The target is a DUF305 domain-containing protein from Solimonas, and its sequence is: MKRISMLLAATLCAFGAFAADPLAQAPDQEFFDKAAVAGMFEVQSSEIALQLGSDPAIKSFAQMMVTDHSAANAKLKSLALAKGVMLPTGLDKDHQAKLEKLKAAKPGKEFDETYADLMEDGHDDAVQLFEKASKKAKDKDVQKLAAETLPTLKHHSEKAEKLDKKRVAP

The binder is a 75-residue, three-helix minibinder, and its starting sequence is: QSEDEEFAKYWSEYDKIFDGMSKEQQEKVYDRIRKAAKKLKKENGDDDGTSLAFLKKVFKVAFAAIMEVLEEDKQ

A model of the two together, with the target as the first chain:
């Protein structure tokens, strides 16, 4: 049975009709959208850093991002589908621009610093997003998923901050 | 390691196939998943919707939906 796609005007580029509506169905829809886009960005940017990063600490951090966010993204996707929530399939404009900025950075110190800065900013935002959802999401499973993910995000945020300050464990 | 890393690999395979589908095919997949998700929610009741066992059931439904749409479009 067709739902939102019955609006022919909504088929402009894809099912992206949800893109600009912050008042969609529920606060949990906003959580799912933001978490999905952030998670895709964390994985995609970190895959680039595995290839183009110079500092071993940067590459070690990038591997952790790919591993942990791929696992978190899989759980988020399964939960969204179980709740009838459709997730974006690609980055939004802002995260795409961040990805292009990273790709354009000169290999070496410039690339590593650009990546570390993006990871610090992204994880500060993710901690705030998941902390709010863990307390205020309408769906109890969303609250639980957010609470279970939050320690990992806080650990990532702490490590990203140390990368920017060049504080590396022996 | 673990089951979480293996589960992520299952979704990675799904994504490779899904991302290669046309927009029309993707819409058909979503419609099938939406119908099946209503059934899964009813069967799961008040049980933990974040358990890996339940989330794996959701994956199986999603993957079946992809395979069914691909099979339909061969005809």
């Amino acid at each position: 049975m067709k739902r939102i796609s019955m609006l022919l005007a909504a088929t402009l580029c894809a099912f992206g009709a949800f893109a600009a509506d912050p008042l969609a169905q529920a606060p949990d829809q906003e959580f799912f959208d933001k978490a999905a886009v952030a998670g895709m960005f964390e994985v995609q940017s970190s895959e680039i850093a595995l290839q183009l990063g110079s500092d071993p600490a940067i590459k070690s951090f990038a591997q952790m991002m790919v591993t942990d966010h791929s696992a978190a993204n899989a759980k988020l996707k399964s939960l969204a589908l179980a709740k009838g929530v459709m997730l974006p399939t690609g980055l939004d404009k802002d995260h795409q621009a961040k990805l292009e900025k990273l790709k354009a950075a000169k290999p070496g110190k410039e690339f590593d610093e650009t990546y570390a800065d993006l990871m610090e900013d992204g994880h500060d935002d993710a901690v705030q997003l998941f902390e709010k959802a863990s307390k205020k999401a309408k769906d109890k499973d969303v609250q639980k998923l957010a609470a279970e993910t939050l320690p990992t995000l806080k650990h990532h945020s702490e490590k990203a901050e140390k990368l920017d300050k060049k504080r590396v464990a022996p | 390691q673990s089951e979480d890393e293996e589960f992520a690999k299952y979704w990675s395979e799904y994504d490779k196939i899904f991302d290669g589908m046309s927009k029309e095919q993707q819409e058909k997949v979503y419609d099938r998943i939406r119908k099946a998700a209503k059934k899964l929610k009813k069967e799961n009741g008040d049980d933990d919707g974040t358990s890996l066992a339940f989330l794996k059931k959701v994956f199986k439904v999603a993957f079946a939906a992809i395979m069914e749409v691909l099979e339909e479009d061969k005809q």

The binding changes described here, like the structures, are what a computational model predicts; none has been observed in an experiment.

The site on the target is mostly helical. One stretch runs from Thr67 to Lys83 and offers small residues (Ser70, Ala71, Ala74, Ser78, Ala82), two leucines (Leu79, Leu81) and the lysines Lys75, Lys77 and Lys83. A second stretch, from Asp141 to Glu148, mixes acidic and basic side chains, and Met86 adds a greasy loop residue. The binder's first helix lays Phe7, Ala8 and Trp11 along the first stretch, with Asp4 and Asp15 in salt bridges to the target's Lys75 and Lys77. Its second helix brings Tyr30, Ile33 and Ala37 to Met86, Leu81 and Ala82. The loop from Asp48 to Thr50 faces the second stretch, and the third helix adds Phe54, Leu55 and Val58.

Given Glu5→Gln + Phe7→Trp, the variant is expected to fall far short of the working design in binding the target. Both residues sit on helix 1, where Glu5 lies against the target's Thr67 and Phe7 against Ala74 and Ser78. The model finds no reliable pose for the pair, so the new contacts cannot be read. The bulk of tryptophan may be hard to fit beside such small residues, but the two changes are not separated. The starting design remains the working design.

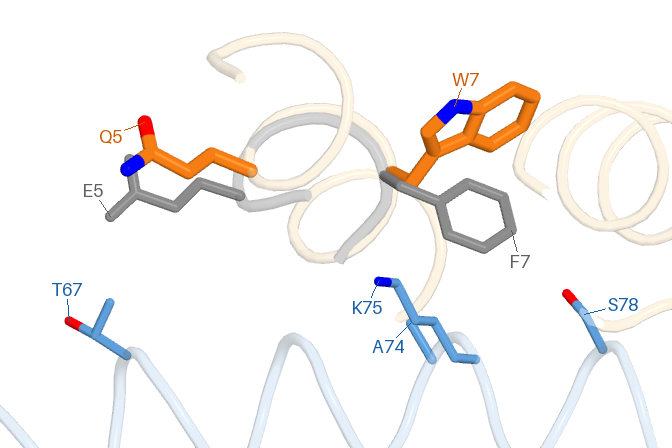
Glu5→Gln and Phe7→Trp, with the old side chains in gray, the new ones in orange and the target's Thr67, Ala74, Lys75 and Ser78 in blue; the variant is laid onto the earlier design's pose. Each close-up shows one of several predicted models, with close polar atoms joined by dashes; some don't hold up in repeat predictions, and the text doesn't count them.

All told, the Glu27→Asp + Tyr30→Phe + Arg34→Asn + Asp48→Gln variant is predicted to bind the target far more weakly. On helix 2, Glu27 has no steady contact, Tyr30 covers the target's Met86 and Arg34 only grazes it. In the loop, Asp48 pairs with Lys144 while sitting near the like-charged Asp141. Glutamine cannot keep that salt bridge, which may contribute, though no dependable pose emerges and four changes share the result. None is kept.

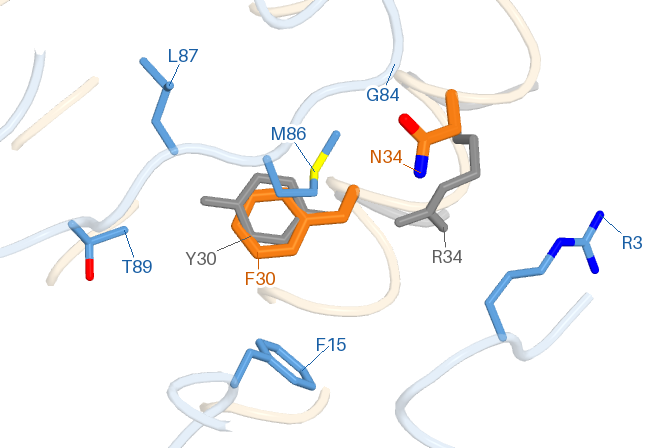
Tyr30→Phe and Arg34→Asn near the target's Arg3, Phe15, Gly84, Met86, Leu87 and Thr89, with the variant laid onto the earlier design's pose.

Under Ala37→Ile, binding to the target is predicted to be better. Residue 37 sits on helix 2 and touches the target's Ala82 both before and after the change. Isoleucine probably offers more nonpolar surface to that alanine than the original methyl group does. The side chain of the binder's Lys41 also gains a hydrogen bond to the backbone of Ala82. As the only change made, Ala37→Ile accounts for the gain, and it becomes part of the working design.

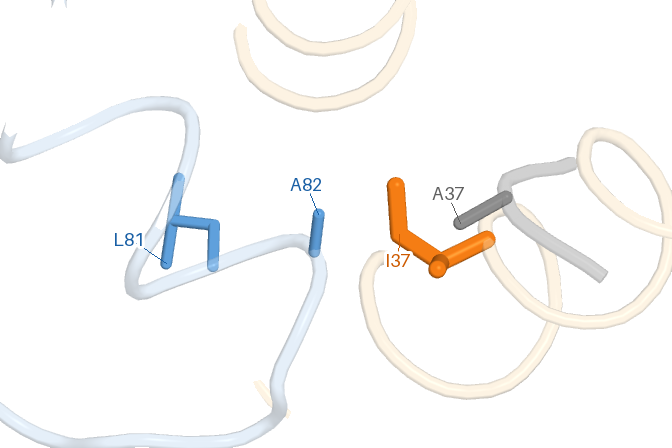
Ala37→Ile beside the target's Leu81 and Ala82.

For the binder carrying Tyr30→Asn + Asp48→Leu + Gly49→Ala + Val58→Pro, the association with the target is computed to be strongly disfavored relative to the working design. Tyr30, which lies on the target's Leu81 and Met86, gives way to an asparagine with no steady contact. Leu48 loses the salt bridge to Lys144, although its backbone now hydrogen-bonds to Asp141, and Ala49 makes only a slight contact with Lys144. Pro58 touches Ser78, Leu81 and Ala82, more of the target than Val58 reaches, yet the whole pose shifts, and Phe54 and Lys41 both lose Ala82. Proline fits poorly inside a helix, a likely source of strain, but the blame cannot be divided among the four. The working design keeps only Ala37→Ile.

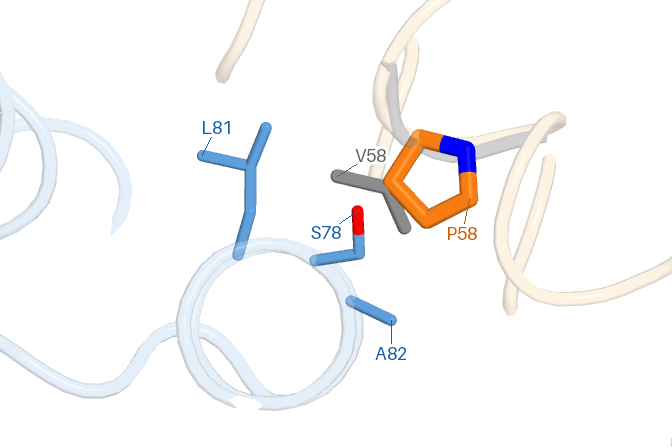
Val58→Pro near the target's Ser78, Leu81 and Ala82, with the old binder laid onto the new pose.

Given Asp4→Glu + Leu52→His, the variant is expected to fall far short of the working design in binding the target. Asp4 is on helix 1, and glutamate, one carbon longer, still forms the salt bridge to the target's Lys75. Leu52, on helix 3, brushes Lys75, whereas histidine has no steady contact. Elsewhere Phe7 loses Lys75 and Leu55 loses Leu79, while Asp48 gains contact with Lys144. These modest shifts do not fully explain so large a predicted drop. Neither change is carried forward.

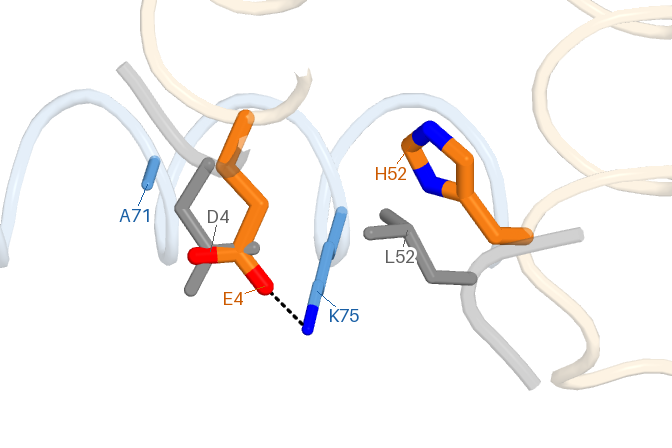
Asp4→Glu and Leu52→His near the target's Ala71 and Lys75.

All told, the Asp4→Lys + Glu27→Leu variant is predicted to bind the target far more weakly. Here the acidic partner of the target's Lys75 becomes a lysine, so attraction probably turns into repulsion. Glu27, on helix 2, makes no steady contact to begin with. The model offers no trustworthy pose, and the pair is not tested separately, so the charge reversal is the likelier cause rather than a proven one. Asp4 and Glu27 stay.

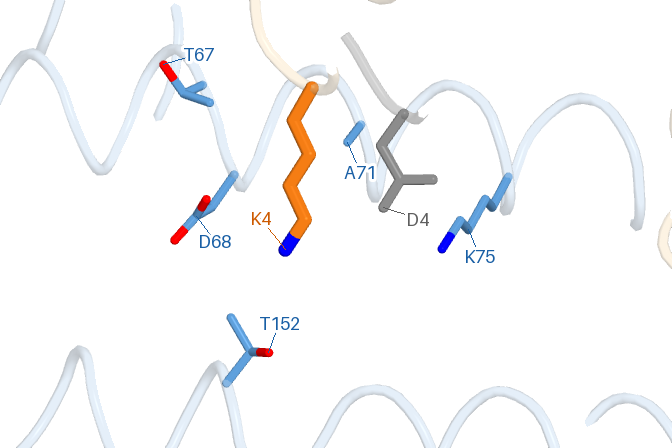
Asp4→Lys near the target's Thr67, Asp68, Ala71, Lys75 and Thr152, with the variant laid onto the earlier design's pose.

Under Phe7→Arg + Asp15→Gln, binding to the target is predicted to be far worse. Both positions are on helix 1 and both meet lysines: Phe7 lies on the target's Ala74 and Lys75, and Asp15 forms a salt bridge with Lys77. Arginine adds positive charge near Lys75 and glutamine removes the negative charge facing Lys77, so both changes plausibly work against this basic patch. The interface is not confidently placed, and the shares of the two remain unknown. The working design is unchanged.

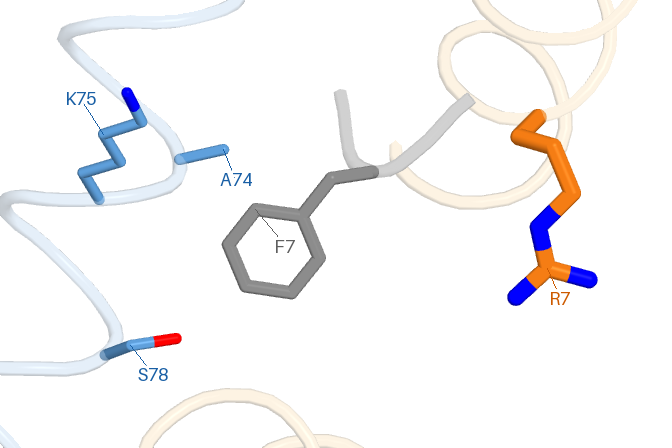
Phe7→Arg near the target's Ala74, Lys75 and Ser78, with the variant laid onto the earlier design's pose.

For the binder carrying Leu55→Lys, the association with the target is computed to be strongly disfavored relative to the working design. Leu55, on helix 3, nestles against the target's Lys75, Ser78 and Leu79, and its backbone hydrogen-bonds to Ser78. Lysine keeps only the contact with Ser78, and Phe7 loses its hold on Lys75. A positive charge is likely unwelcome between a leucine and another lysine. This change stands alone, so the predicted loss belongs to it, and Leu55 is retained.

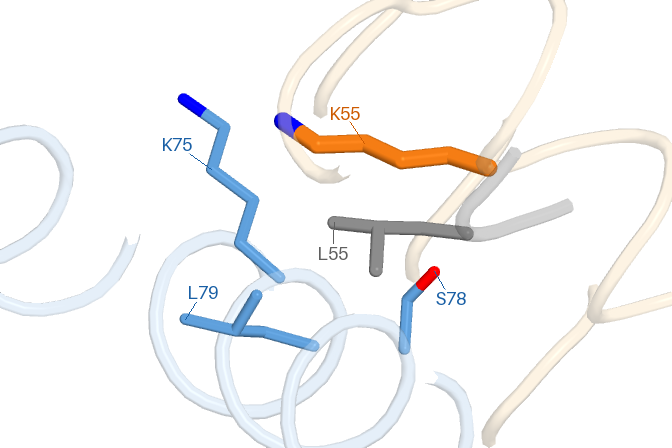
Leu55→Lys near the target's Lys75, Ser78 and Leu79.

Given Phe7→Ile + Asp15→Ala, the variant is expected to fall far short of the working design in binding the target. Isoleucine keeps position 7 nonpolar where it meets the target's Ala74 and Lys75, while alanine strips position 15 of the charge that pairs with Lys77. The missing salt bridge is a reasonable suspect, but with no reliable pose and two changes at once, isoleucine cannot be cleared. The working design again keeps Phe7 and Asp15.

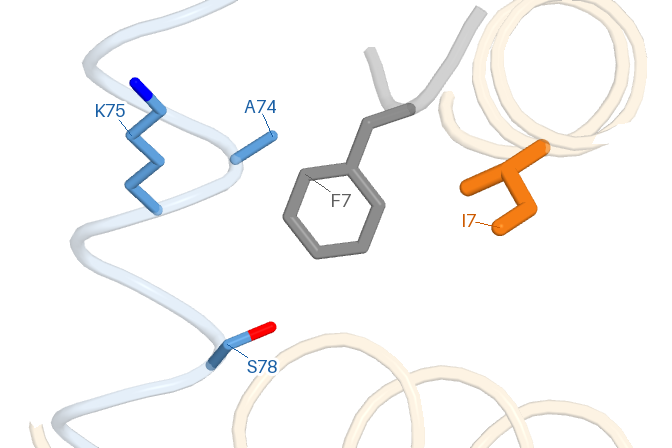
Phe7→Ile near the target's Ala74, Lys75 and Ser78, with the variant laid onto the earlier design's pose.

All told, the Phe7→Leu + Leu55→Phe variant is predicted to bind the target more strongly. The two positions, on helices 1 and 3, both border the target's Lys75, and the change in effect swaps their side chains. Leu7 still rests on Ala74 but gives up Lys75. Phe55 keeps Lys75, Ser78 and Leu79 but loses the backbone hydrogen bond to Ser78. The listed contacts shrink rather than grow, so they do not account for the gain, nor do they show which change matters more. Both join Ala37→Ile in the working design.

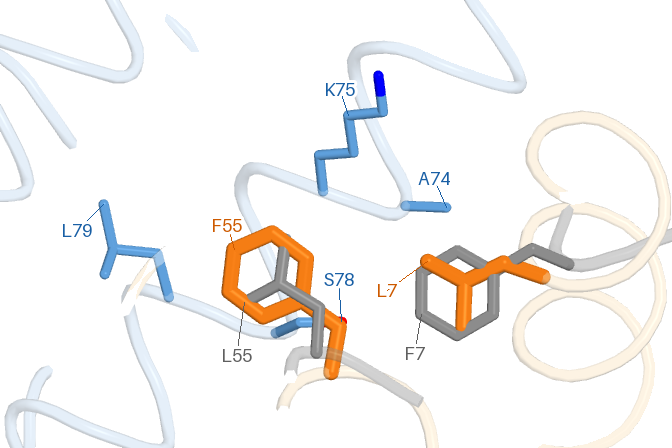
Phe7→Leu and Leu55→Phe near the target's Ala74, Lys75, Ser78 and Leu79.

Under Ala8→Glu, binding to the target is predicted to be far worse. Ala8 sits on helix 1 against the target's Ser70. Glutamate is much larger and carries a charge, and there may be no room for it at so close a contact. No dependable pose survives to show where it goes, but because nothing else changes, the predicted loss is its own. Ala8 stays.

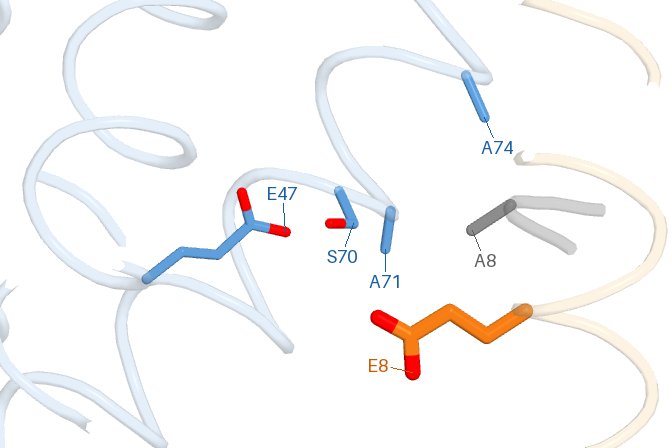
Ala8→Glu near the target's Glu47, Ser70, Ala71 and Ala74, with the variant laid onto the earlier design's pose.

For the binder carrying Leu52→Tyr, the association with the target is computed to be about on par with the working design. Leu52 only skims the target's Lys75 from helix 3, and tyrosine makes no steady contact at all. Around it, Leu7 gains Lys75 while Glu5 loses Thr67, a trade that fits the even outcome. Position 52 seems to lie at the edge of the interface. The change is not carried forward.

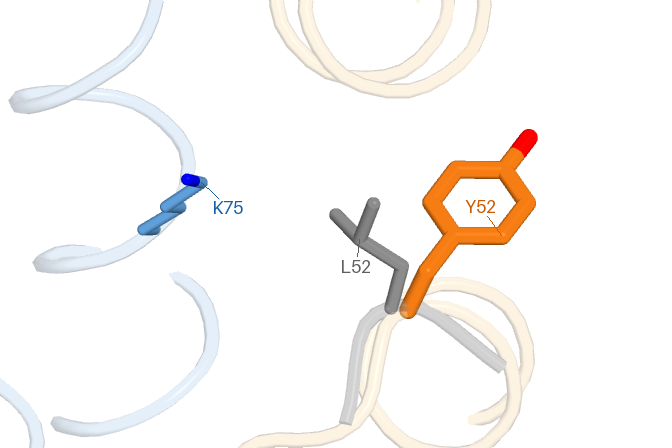
Leu52→Tyr near the target's Lys75.

Given Ala8→Ser + Asp15→Glu + Ile37→Lys + Thr50→Tyr, the variant is expected to fall far short of the working design in binding the target. Serine and glutamate are mild replacements opposite the target's Ser70 and Lys77. Lysine is not: it puts a charge where Ile37 makes nonpolar contact with Ala82. In the loop, Thr50 touches Asp141 and Lys144 and hydrogen-bonds to Lys144, a place tyrosine would have to fill with a much larger ring. Ile37→Lys is the most suspect on chemical grounds, but the pose is unreliable and the four are not separated. All are dropped.

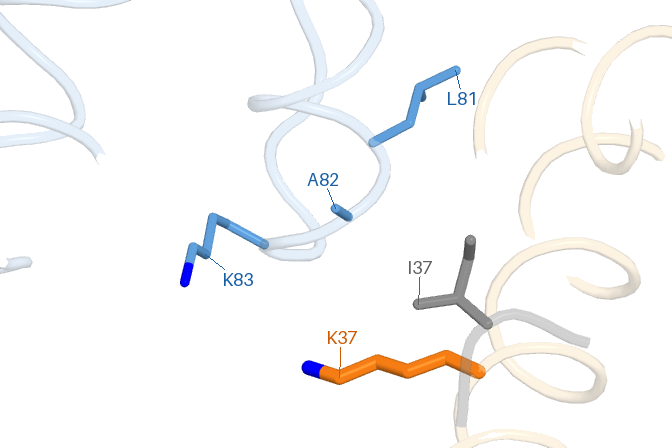
Ile37→Lys near the target's Leu81, Ala82 and Lys83, with the variant laid onto the earlier design's pose.

All told, the Lys41→Arg + Phe54→Tyr + Val58→Ile + Ala62→Val variant is predicted to bind the target far more weakly. Every replacement resembles the original. Lys41 holds the backbone of the target's Ala82 from helix 2. On helix 3, Phe54 covers Ala82, Val58 meets Ser78 and Ala62 grazes Leu81. With no credible pose to inspect, the contacts do not say why such gentle changes cost so much together. The working design keeps all four original residues.

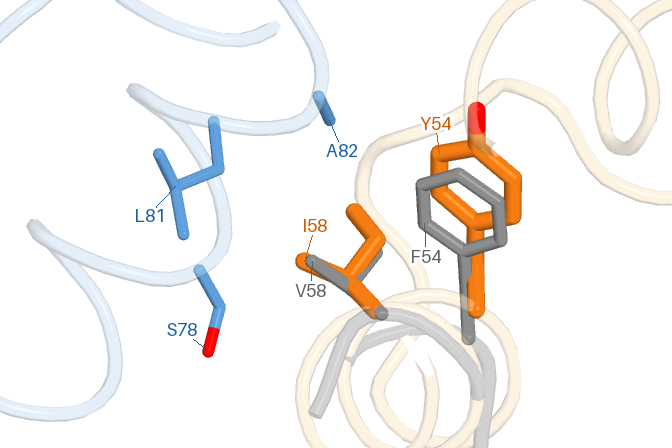
Phe54→Tyr and Val58→Ile near the target's Ser78, Leu81 and Ala82, with the variant laid onto the earlier design's pose.

Under Glu5→Tyr + Val58→Phe, binding to the target is predicted to be far worse. Glu5 touches the target's Thr67 at one side of the interface, and Val58 meets Ser78 from helix 3. Both replacements are large aromatics, and the added bulk may not fit against those small side chains. The model gives no firm pose, and neither change is tested alone. Glu5 and Val58 remain.

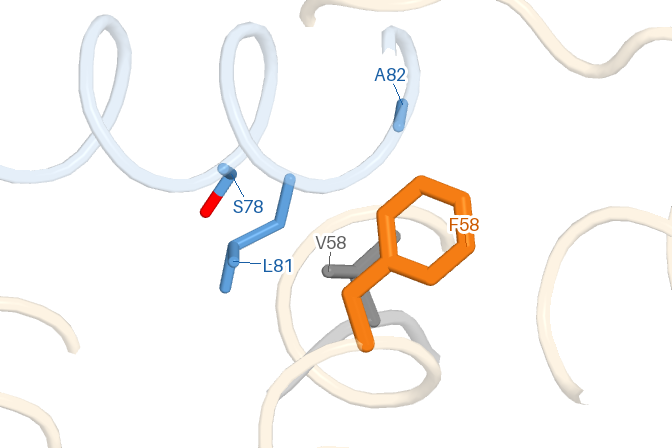
Val58→Phe near the target's Ser78, Leu81 and Ala82.

For the binder carrying Asp15→Trp + Tyr30→Phe + Thr50→His + Val58→Asp, the association with the target is computed to be strongly disfavored relative to the working design. Tryptophan cannot replace Asp15's salt bridge to the target's Lys77, and aspartate brings a charge to the nonpolar position 58. Tyr30→Phe removes only a hydroxyl from a ring that lies on Leu81 and Met86, and Thr50→His alters the contact with Asp141 and Lys144. The first two look most damaging, but without a confident pose this stays a guess. Nothing is adopted.

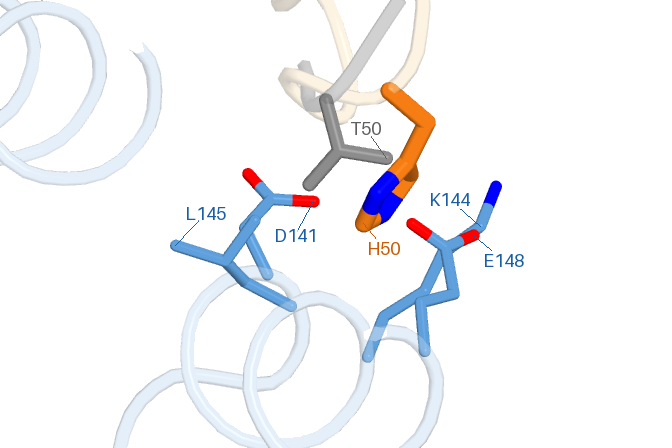
Thr50→His near the target's Asp141, Lys144, Leu145 and Glu148, with the variant laid onto the earlier design's pose.

Given Ser12→Gln + Gly49→Gln + Thr50→Ser + Phe55→Leu, the variant is expected to surpass the working design in binding the target. Gln12, on helix 1, now brushes the target's Ser70. In the loop, Gln49 hydrogen-bonds to Lys83 and lies against Asp141, with its backbone also bonded to Asp141, where glycine made only slight contacts. Ser50 keeps Asp141 but gives up Lys144. Leu55 holds Lys75, Ser78 and Leu79 and regains the backbone hydrogen bond to Ser78. Tyr14 gains Lys77 and Val58 gains Leu81, while Tyr30 and Ile33 lose Leu81. The new polar contacts of Gln49 probably help, though the four changes share the credit. All four are carried forward.

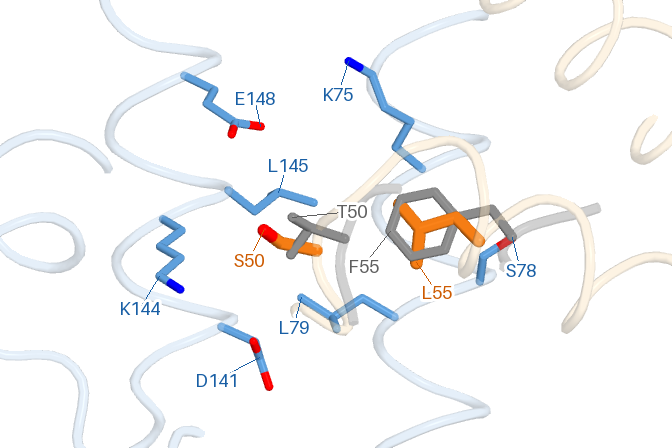
Thr50→Ser and Phe55→Leu near the target's Lys75, Ser78, Leu79, Asp141, Lys144, Leu145 and Glu148.

This last variant is the best design overall, predicted to bind far more strongly than the starting one. It differs from the start by Phe7→Leu, Ser12→Gln, Ala37→Ile, Gly49→Gln and Thr50→Ser, with position 55 back to leucine. Its sequence is: QSEDEELAKYWQEYDKIFDGMSKEQQEKVYDRIRKAIKKLKKENGDDDQSSLAFLKKVFKVAFAAIMEVLEEDKQ

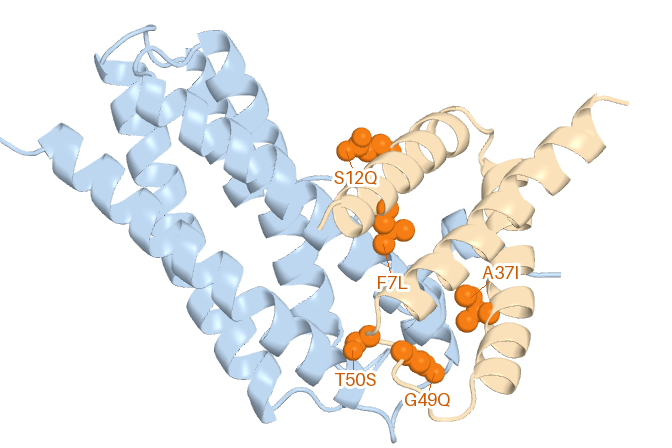
The whole final complex, with the target in pale blue, the binder in pale orange and the side chains that differ from the start as orange spheres.

What the predictions favor is a binder that meets a lysine-rich, small-residue surface with acids at its rim and compact nonpolar side chains at its center. Asp4 and Asp15 answer the target's Lys75 and Lys77. Every replacement at either position appears in a much weaker variant, even the glutamates, though always alongside other changes. Position 8 should stay small, since glutamate alone is costly there. Position 37 wants a nonpolar side chain, and isoleucine improves on alanine by itself. Position 55 accepts leucine or phenylalanine but not lysine. Leucine serves well at position 7, while tryptophan, arginine and isoleucine appear only in losing combinations.

Trp11 keeps its contacts with Ala74, Lys77, Ser78 and Leu81 throughout the designs carried forward and is never varied, so its importance is presumed, not tested. Tyr30, Lys41, Phe54 and Val58 are best left alone: all their replacements coincide with large predicted losses, although none is isolated. In the loop, glutamine at 49 and serine at 50 belong to a favorable set, whereas tyrosine and histidine at 50 belong to unfavorable ones. Position 52 matters less, as tyrosine there changes little. The things to avoid are positive charge facing the target's lysines, charge in the nonpolar center, and bulk against its small residues.